# Substitutions in a nanobody against a Helicobacter bizzozeronii SPOR domain

The target, a SPOR domain-containing protein from Helicobacter bizzozeronii: VPTPIPQNPAPKALSAPSIPKGFYLQVGVFSKTPNPHFLEQIKQYPHQVQEINGQKRYLIGPYANREQADAQIAPITEHIGKPVHVEIK

The starting nanobody, numbered sequentially rather than by an antibody scheme: QVQLQESGGGLVQAGGSLRLSCAASGTDVSINSMGWYRQAPGKQREWVAGIYLSGSTRYADFVKGRFTISRDNAKNTVFLQMNSLKPEDTAVYYCNRIPLGNYDYDDPWGKGTQVTVSS

Predicted starting complex, target first:
Amino acid sequence: VPTPIPQNPAPKALSAPSIPKGFYLQVGVFSKTPNPHFLEQIKQYPHQVQEINGQKRYLIGPYANREQADAQIAPITEHIGKPVHVEIK
Amino acid sequence: QVQLQESGGGLVQAGGSLRLSCAASGTDVSINSMGWYRQAPGKQREWVAGIYLSGSTRYADFVKGRFTISRDNAKNTVFLQMNSLKPEDTAVYYCNRIPLGNYDYDDPWGKGTQVTVSS
Repeated sequence: VPTPIPQNPAPKALSAPSIPKGFYLQVGVFSKTPNPHFLEQIKQYPHQVQEINGQKRYLIGPYANREQADAQIAPITEHIGKPVHVEIK
Repeated sequence: QVQLQESGGGLVQAGGSLRLSCAASGTDVSINSMGWYRQAPGKQREWVAGIYLSGSTRYADFVKGRFTISRDNAKNTVFLQMNSLKPEDTAVYYCNRIPLGNYDYDDPWGKGTQVTVSS
């Protein structure tokens, strides 16, 4: 809790980057730098990286709907790993 | 324990060809996704090619059209056919399983095989 209270409001955008709403496919949660193959494959997709408890969570997306995300499950499973659906509301 | 033995490297002129082999033991290449990687001195190891359970293949952007990954399940061996070699391909080449899925994963690396492409 800040003491003293600032004269200007602190910039909140610096402390809490947001992840766009939509449908995502989670493909990895890593405590170490991911292997080179994973890093090269993820570049082929729009994706977000969240840091949570010292781990990096990789989400492919956003997709506008579940059907669009599902169309990617087969190639992602074969070349990256079986994803988990995640919806960011 | 997984053991991987790379071979087939050597010195070749630019534009030449080499075929690398990766003999595996302690793992079955037919039920794993397998890849080739390379590392030049002072650089990070980078992925080159992969062959997956379905038999599908993928290649790093720098490789498309010049290299072909394949496997012979009866010999438990993975190959990398390298054509139209460039001096930039000079590196130690390694094979390994490709860790697919949601894990921290660290298979041991073999000794690799040196590929040197002279201009």

All structures and effects on binding here are a model's predictions, not measurements.

## 1. Pro99→Phe

For Pro99→Phe, predicted binding is about the same as for the incumbent, the best design so far and at present the starting nanobody. Pro99, in the binder's CDR3 loop, rests against target Asn35, whereas phenylalanine finds no lasting partner. Binder Tyr52 also stops touching target Glu78. These contacts appear dispensable, and the incumbent stays.

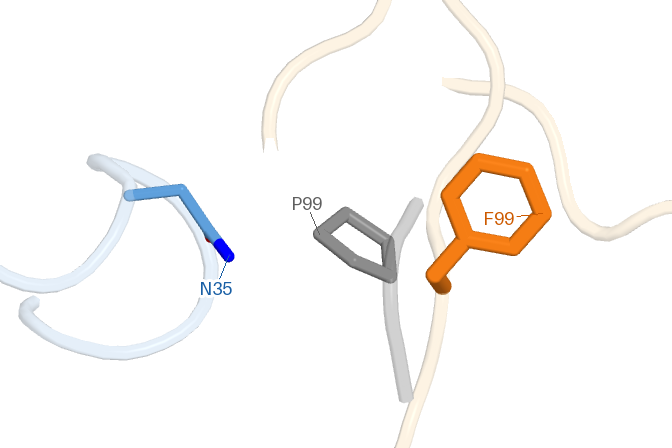
Pro99→Phe beside target Asn35, with the old side chain in gray, the new one in orange and target residues in blue. Throughout, dashed lines are the polar contacts of just the one model drawn; the text follows the consensus of the predictions, so the two can differ.

## 2. Arg58→Lys and Leu100→Gly

With Arg58→Lys and Leu100→Gly, the binder's predicted hold loosens sharply. In the incumbent, Arg58 of CDR2 hydrogen-bonds to target Gln41 and His79, while Leu100 of CDR3 lies against target His79 and Ile80. The mutant cannot be placed reliably on the target and is discarded. Either substitution could be responsible.

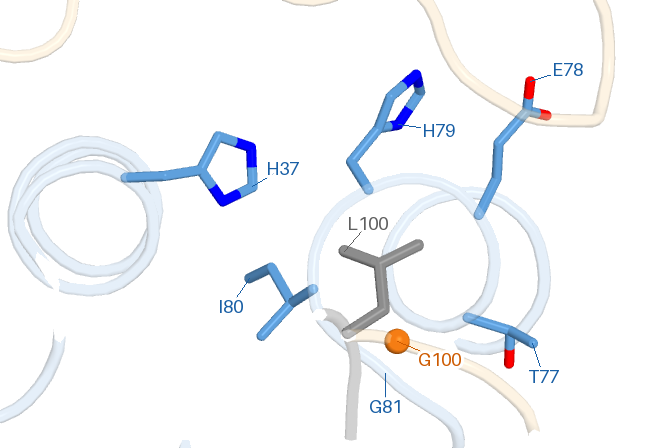
Leu100→Gly laid onto the earlier pose, near target His79 and Ile80.

## 3. Tyr52→Ala and Ser56→Trp

For binding, Tyr52→Ala with Ser56→Trp is predicted to be highly detrimental. In CDR2, Tyr52 hydrogen-bonds to target His37 and nestles against His37, Glu78 and His79; binder Ser56 hydrogen-bonds to that same Glu78 and His79. Alanine removes the ring, and tryptophan may crowd a spot suited to a small hydroxyl. No dependable pose emerges, and the pair is dropped.

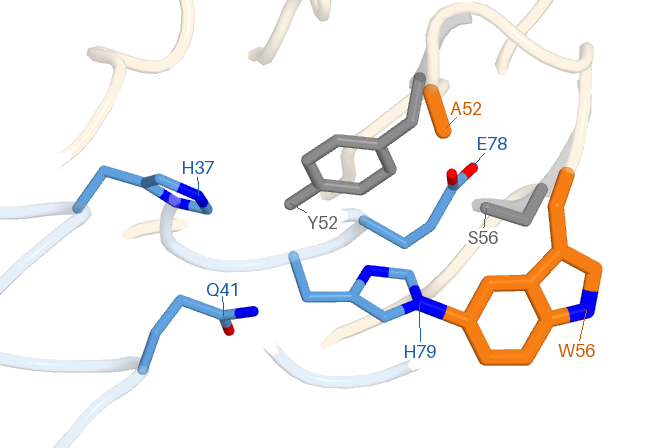
Tyr52→Ala and Ser56→Trp with target His37, Gln41, Glu78 and His79.

## 4. Leu100→Phe and Asp104→Glu

Together, Leu100→Phe and Asp104→Glu weaken predicted binding. The pose shifts, and the binder's Phe100 meets target Thr77 and Gly81 instead of His79 and Ile80. Asp104, also in CDR3, hydrogen-bonds to target Ser31 and to the backbone of Ser31 and Lys32; glutamate only grazes target Phe30 and Asn35. Its extra methylene may put the carboxylate out of register. Neither substitution is kept.

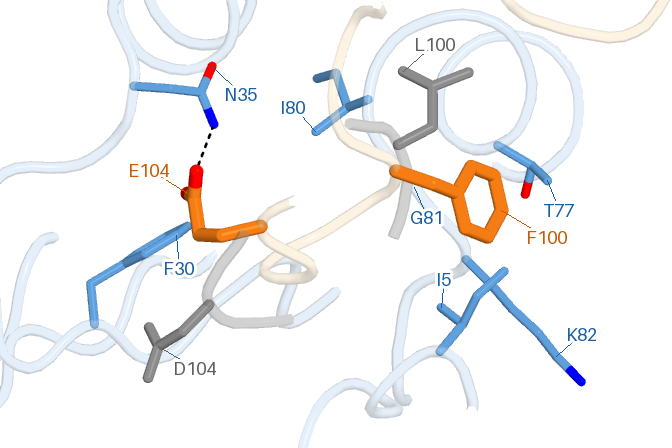
Leu100→Phe and Asp104→Glu, with the old binder laid onto the new pose, near target Phe30, Asn35, Thr77 and Gly81.

## 5. Leu100→Gly

Tested alone, Leu100→Gly hurts predicted binding badly. Glycine has no side chain to cover target His79 and Ile80, it makes CDR3 more flexible, and the model finds no convincing complex. This substitution could by itself account for mutant 2. Leucine stays.

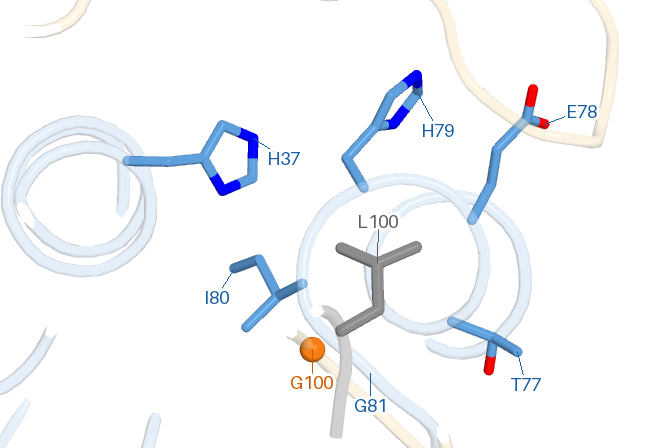
Leu100→Gly laid onto the earlier pose, with target His37 and Thr77 through Gly81.

## 6. Arg58→Lys

For Arg58→Lys, predicted binding is weaker than the incumbent's, and the pose is uncertain. Lysine preserves the charge but lacks the broad, flat guanidinium group that can bridge target Gln41 and His79. Shape and hydrogen-bonding reach therefore seem to matter beyond charge. Arginine is retained.

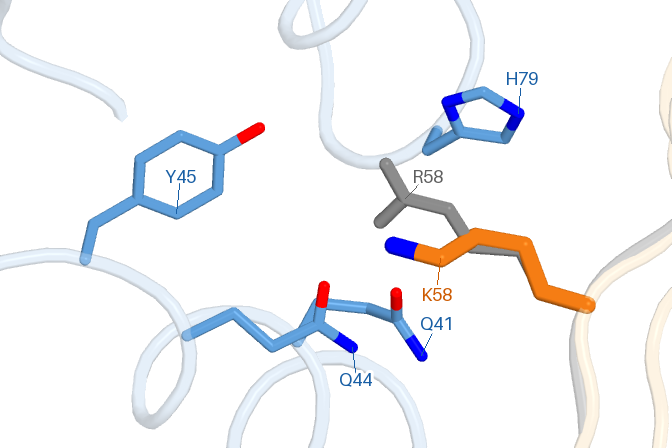
Arg58→Lys laid onto the earlier pose, near target Gln41, Gln44, Tyr45 and His79.

## 7. Ser54→Arg and Gly101→Arg

With Ser54→Arg and Gly101→Arg, the predicted hold tightens. In CDR2, position 54 trades a hydrogen bond to target Glu78 for packing against it, with a complementary charge. In CDR3, position 101 loses its backbone hydrogen bond to target Ile80, and the arginine has no steady partner.

Its neighbor Asn102, however, now hydrogen-bonds to the backbone of target Val27 and pairs backbone to backbone with target Val29. The binder's framework Tyr37 also reaches target His37. The gain may come from CDR3 settling against the target's strand, though neither substitution can be credited alone. This mutant becomes the incumbent.

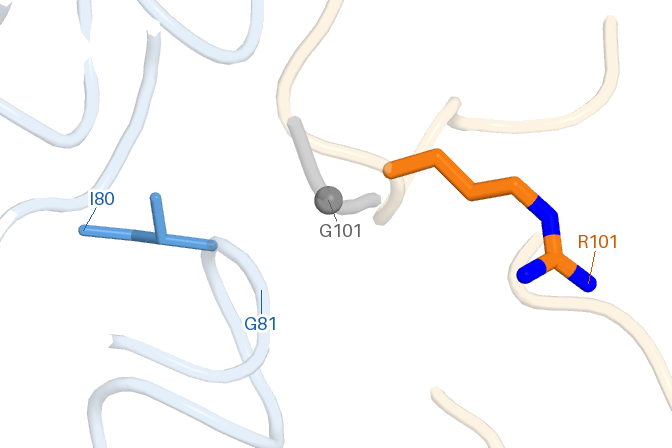
Gly101→Arg beside target Ile80 and Gly81.

## 8. Tyr52→Asn

For binding, Tyr52→Asn is predicted to be severely detrimental. Asparagine can form hydrogen bonds, yet it keeps none of tyrosine's contacts with target His37, Glu78 and His79. The pose moves: binder Tyr103 meets target Val29, but binder Arg54 and Ser56 lose their contacts with target Glu78. The large ring probably seats CDR2 between the target's helices. Tyrosine stays.

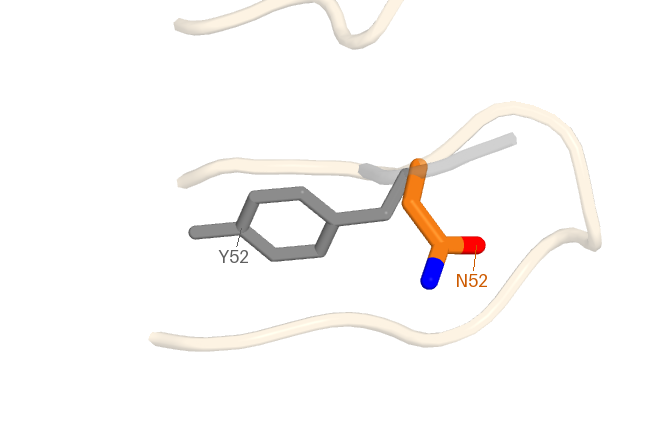
Tyr52→Asn, with the old binder laid onto the new pose and no target residue close enough to draw.

## 9. Leu100→Phe

On its own, Leu100→Phe leaves predicted binding essentially as it is. The ring leans on target Thr77 and Lys82, whereas leucine touches target Ile80. Given the glycine result, this position seems to need bulk without demanding one shape. It also casts suspicion on Asp104→Glu in mutant 4, although the incumbent has since changed. Leucine remains.

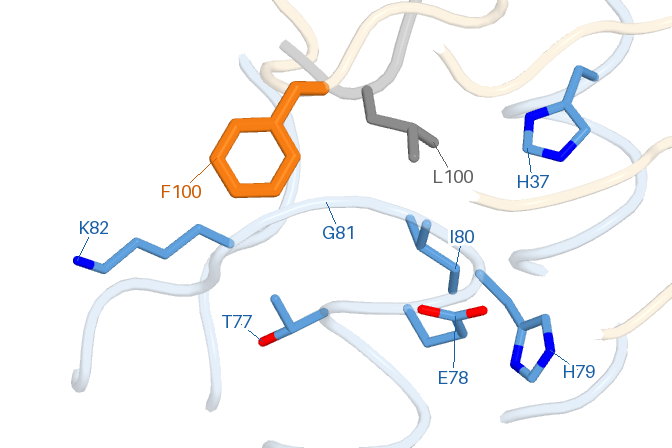
Leu100→Phe among target Thr77, Ile80 and Lys82.

## 10. Asp104→Asn and Asp106→Asn

The pair Asp104→Asn and Asp106→Asn greatly hurts predicted binding. Binder Asn104 gives up aspartate's contacts with target Phe30, Ser31 and Lys32, while position 106 has no steady contact either way. Binder Asn102 loses its pairing with target Val29, and binder Tyr37 leaves target Pro36 and His37. A carboxylate accepts hydrogen bonds from backbone NH groups better than an amide does, so position 104 is the likelier cause. The mutant is set aside.

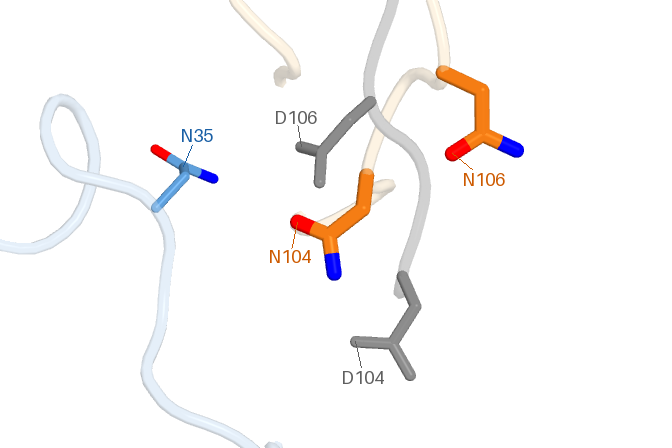
Asp104→Asn and Asp106→Asn, with the old binder laid onto the new pose, near target Asn35.

## 11. Ile98→Tyr and Leu100→Tyr

For Ile98→Tyr with Leu100→Tyr, predicted binding roughly matches the incumbent's. In CDR3, Tyr98 sits against target His37 as isoleucine does. Binder Tyr100 exchanges target Ile80 for packing and a backbone hydrogen bond with Lys82. Binder Tyr52 and Pro99 stop packing against target His37 and Asn35, respectively, while binder Asp61 moves clear of the like-charged target Glu40. Gains and losses may cancel, and the incumbent stands.

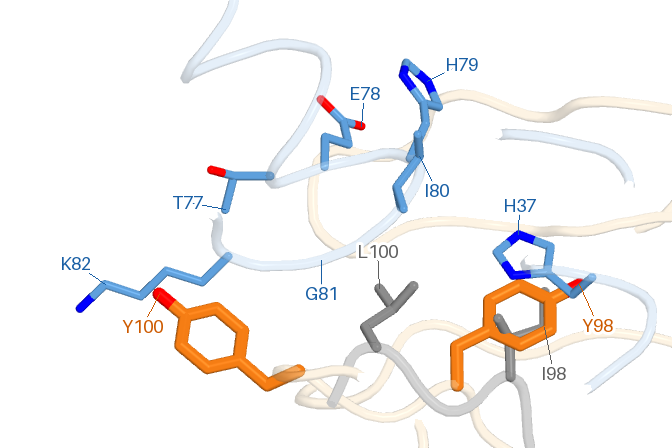
Ile98→Tyr and Leu100→Tyr with target His37, Ile80 and Lys82.

## 12. Tyr103→Phe and Asp104→Tyr

With Tyr103→Phe and Asp104→Tyr, the predicted hold loosens. Binder Tyr103 only skims target Val29 and Phe30, but Asp104 is hydrogen-bonded to target Ser31 and Lys32. In a shifted pose, the new rings merely brush target Pro4, Ile5 and Gln7, and binder Asn102 lets go of target Val27 and Val29. Losing the short carboxylate again seems the more probable cause. Neither substitution is adopted.

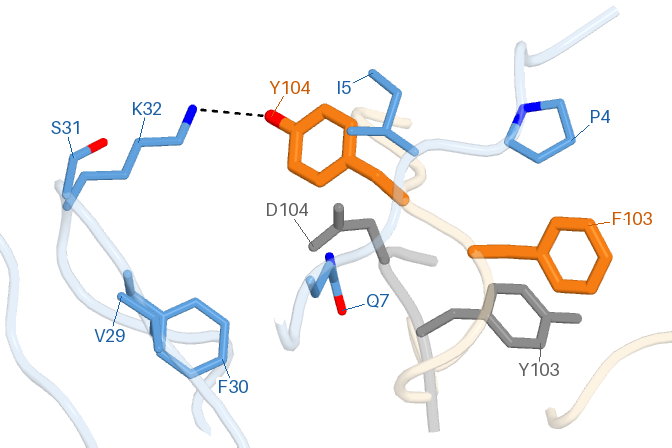
Tyr103→Phe and Asp104→Tyr with target Pro4, Ile5, Gln7 and Val29 through Lys32.

## 13. Tyr52→Val and Arg54→Tyr

For binding, Tyr52→Val with Arg54→Tyr is predicted to be strongly detrimental, leaving no trustworthy pose. Valine is hydrophobic but lacks tyrosine's reach and its hydrogen bond to target His37. Tyrosine at binder position 54 removes the positive charge beside target Glu78. The result fits the other Tyr52 replacements, though both changes may contribute. The incumbent is kept.

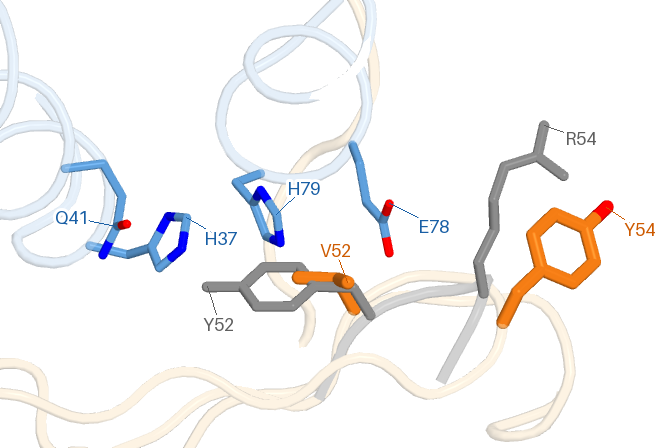
Tyr52→Val and Arg54→Tyr laid onto the earlier pose, near target His37, Glu78 and His79.

## 14. Ser33→Arg

Ser33→Arg strengthens predicted binding. Serine at this CDR1 position makes no stable contact, whereas arginine reaches the backbone of target Thr77, Glu78 and Ile80 and hydrogen-bonds there. Carbonyl groups exposed at the end of a helix are natural partners for a guanidinium group, which plausibly explains the gain.

The backbones of binder Leu53 and Arg54 now also bond to target Glu78, and that of Leu100 pairs with target Lys82. These gains apparently outweigh the loss of binder Tyr52's packing against target His37, Ser56's bond to target Glu78 and Pro99's packing against target Asn35. The mutant becomes the incumbent.

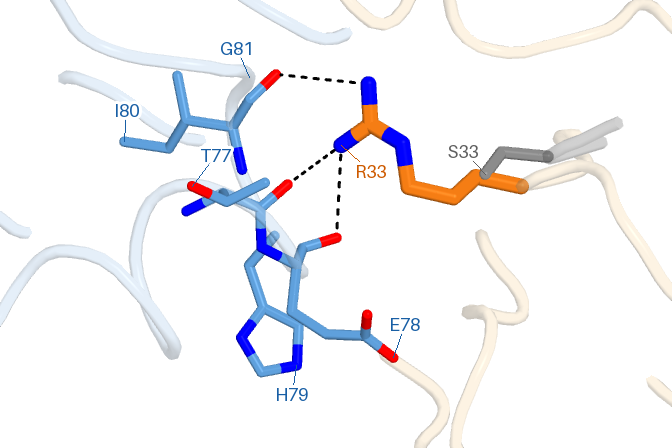
Ser33→Arg beside target Thr77, Glu78 and Ile80.

## 15. Tyr52→Asn and Ser56→Thr

The combination of Tyr52→Asn and Ser56→Thr hurts predicted binding. Binder Asn52 hydrogen-bonds to target Glu78 but gives up the bond to His37 and the ring's packing. Binder Thr56 loses serine's bond to target His79 and only grazes Glu78. The backbone bonds from binder Leu53 and Arg54 to target Glu78 disappear too. New packing between binder Arg45 and target Pro36 evidently does not compensate, and the pair is rejected.

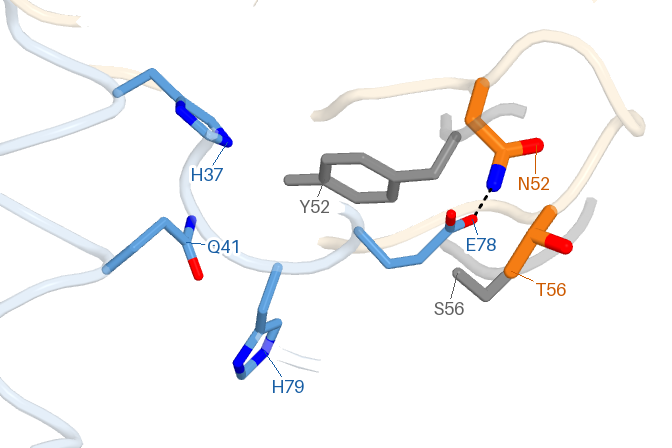
Tyr52→Asn and Ser56→Thr with target His37, Gln41, Glu78 and His79.

## 16. Arg33→Ser and Tyr103→Met

For Arg33→Ser with Tyr103→Met, predicted binding falls below the incumbent's. Binder Met103 brushes target Val29 and Phe30 just as tyrosine does. Serine, however, forfeits the bonds to the backbone of target Thr77, Glu78 and Ile80, and the other contact changes of mutant 14 reverse. That points to the missing arginine, and the incumbent stays.

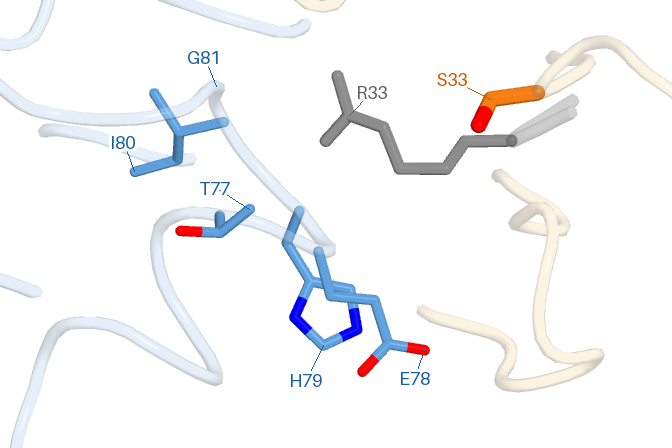
Arg33→Ser near target Thr77 through Gly81.

## 17. Gly55→Tyr and Pro99→Gly

With Gly55→Tyr and Pro99→Gly, the predicted hold loosens greatly. In CDR2, Gly55 lightly touches target Glu78, and tyrosine finds no partner. Binder Gly99 gains a backbone hydrogen bond to target Asn35, which proline only skims. As the pose shifts, binder Ala60 and Asp61 engage target Glu40, and binder Arg33 forms a salt bridge with target Glu78 but releases the backbone of Thr77 and Ile80. Removing one glycine and adding another may reshape both loops, and their effects cannot be separated. Both are dropped.

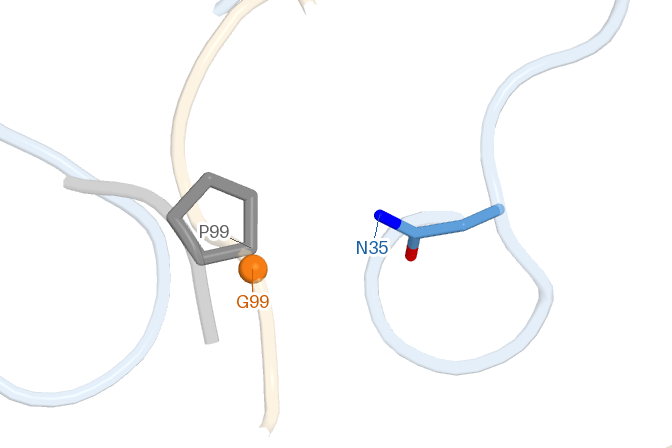
Pro99→Gly beside target Asn35.

## 18. Tyr103→Thr and Asp106→Glu

For binding, Tyr103→Thr with Asp106→Glu is predicted to be beneficial. Binder Thr103 grazes target Val29 and Phe30, as tyrosine does, and also Asn35. Binder Glu106, like aspartate, only brushes target Asn35. These faint CDR3 contacts do not explain the gain, and neither substitution is tested alone. Both are carried forward.

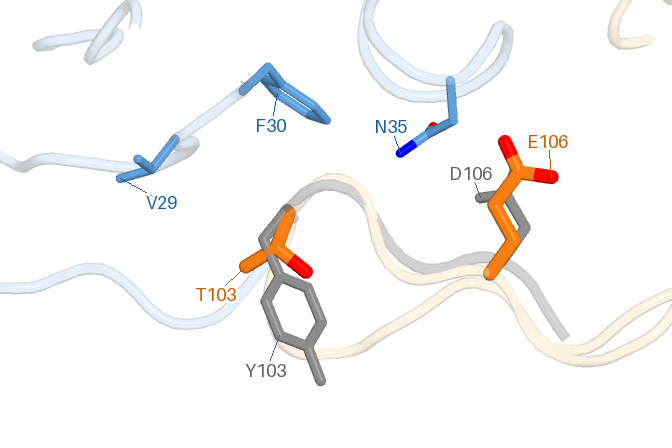
Tyr103→Thr and Asp106→Glu near target Val29, Phe30 and Asn35.

## What this target wants from a binder

The best design is mutant 18, which carries Ser33→Arg, Ser54→Arg, Gly101→Arg, Tyr103→Thr and Asp106→Glu. It is predicted to bind far better than the starting nanobody, with a well-defined interface.

Its sequence: QVQLQESGGGLVQAGGSLRLSCAASGTDVSINRMGWYRQAPGKQREWVAGIYLRGSTRYADFVKGRFTISRDNAKNTVFLQMNSLKPEDTAVYYCNRIPLRNTDYEDPWGKGTQVTVSS

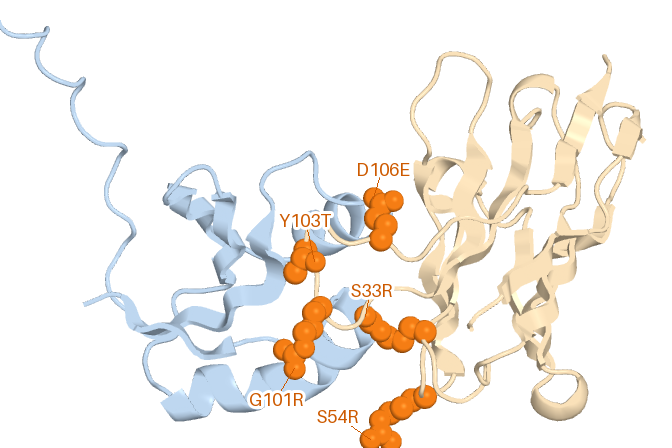
The final complex, with the target in pale blue, the binder in pale orange and the side chains that differ from the start as orange spheres.

Around the target's Thr77 to Ile80 helix, the predictions favor a long hydrogen-bond donor at binder position 33, where arginine reaches the backbone. They also favor tyrosine at 52, spanning target His37, Glu78 and His79, and arginine at 58, reaching target Gln41 and His79. Binder Arg54 and the small Ser56 fit beside them, though neither is tested alone. Position 100 needs a substantial side chain, with leucine and aromatic rings faring similarly.

Along the target's strand and following loop, the predictions favor aspartate at binder position 104, against target Ser31 and Lys32. Every replacement lowers predicted binding, albeit always alongside another substitution. Binder Asn102, never varied, bonds to target Val27, Val29, Asn35 and Ile80 and lies against Phe30 and Phe38. The framework's Tyr37 and Trp47, also untested, cover target Pro36 and His37, with binder Ile98 adding to the packing at His37.

The predictions argue against shrinking binder Tyr52, placing glycine at 100, swapping Arg58 for lysine, or changing the length or charge of Asp104. They leave more freedom at positions 98 and 103, provided the surrounding hydrogen bonds to the target's backbone survive.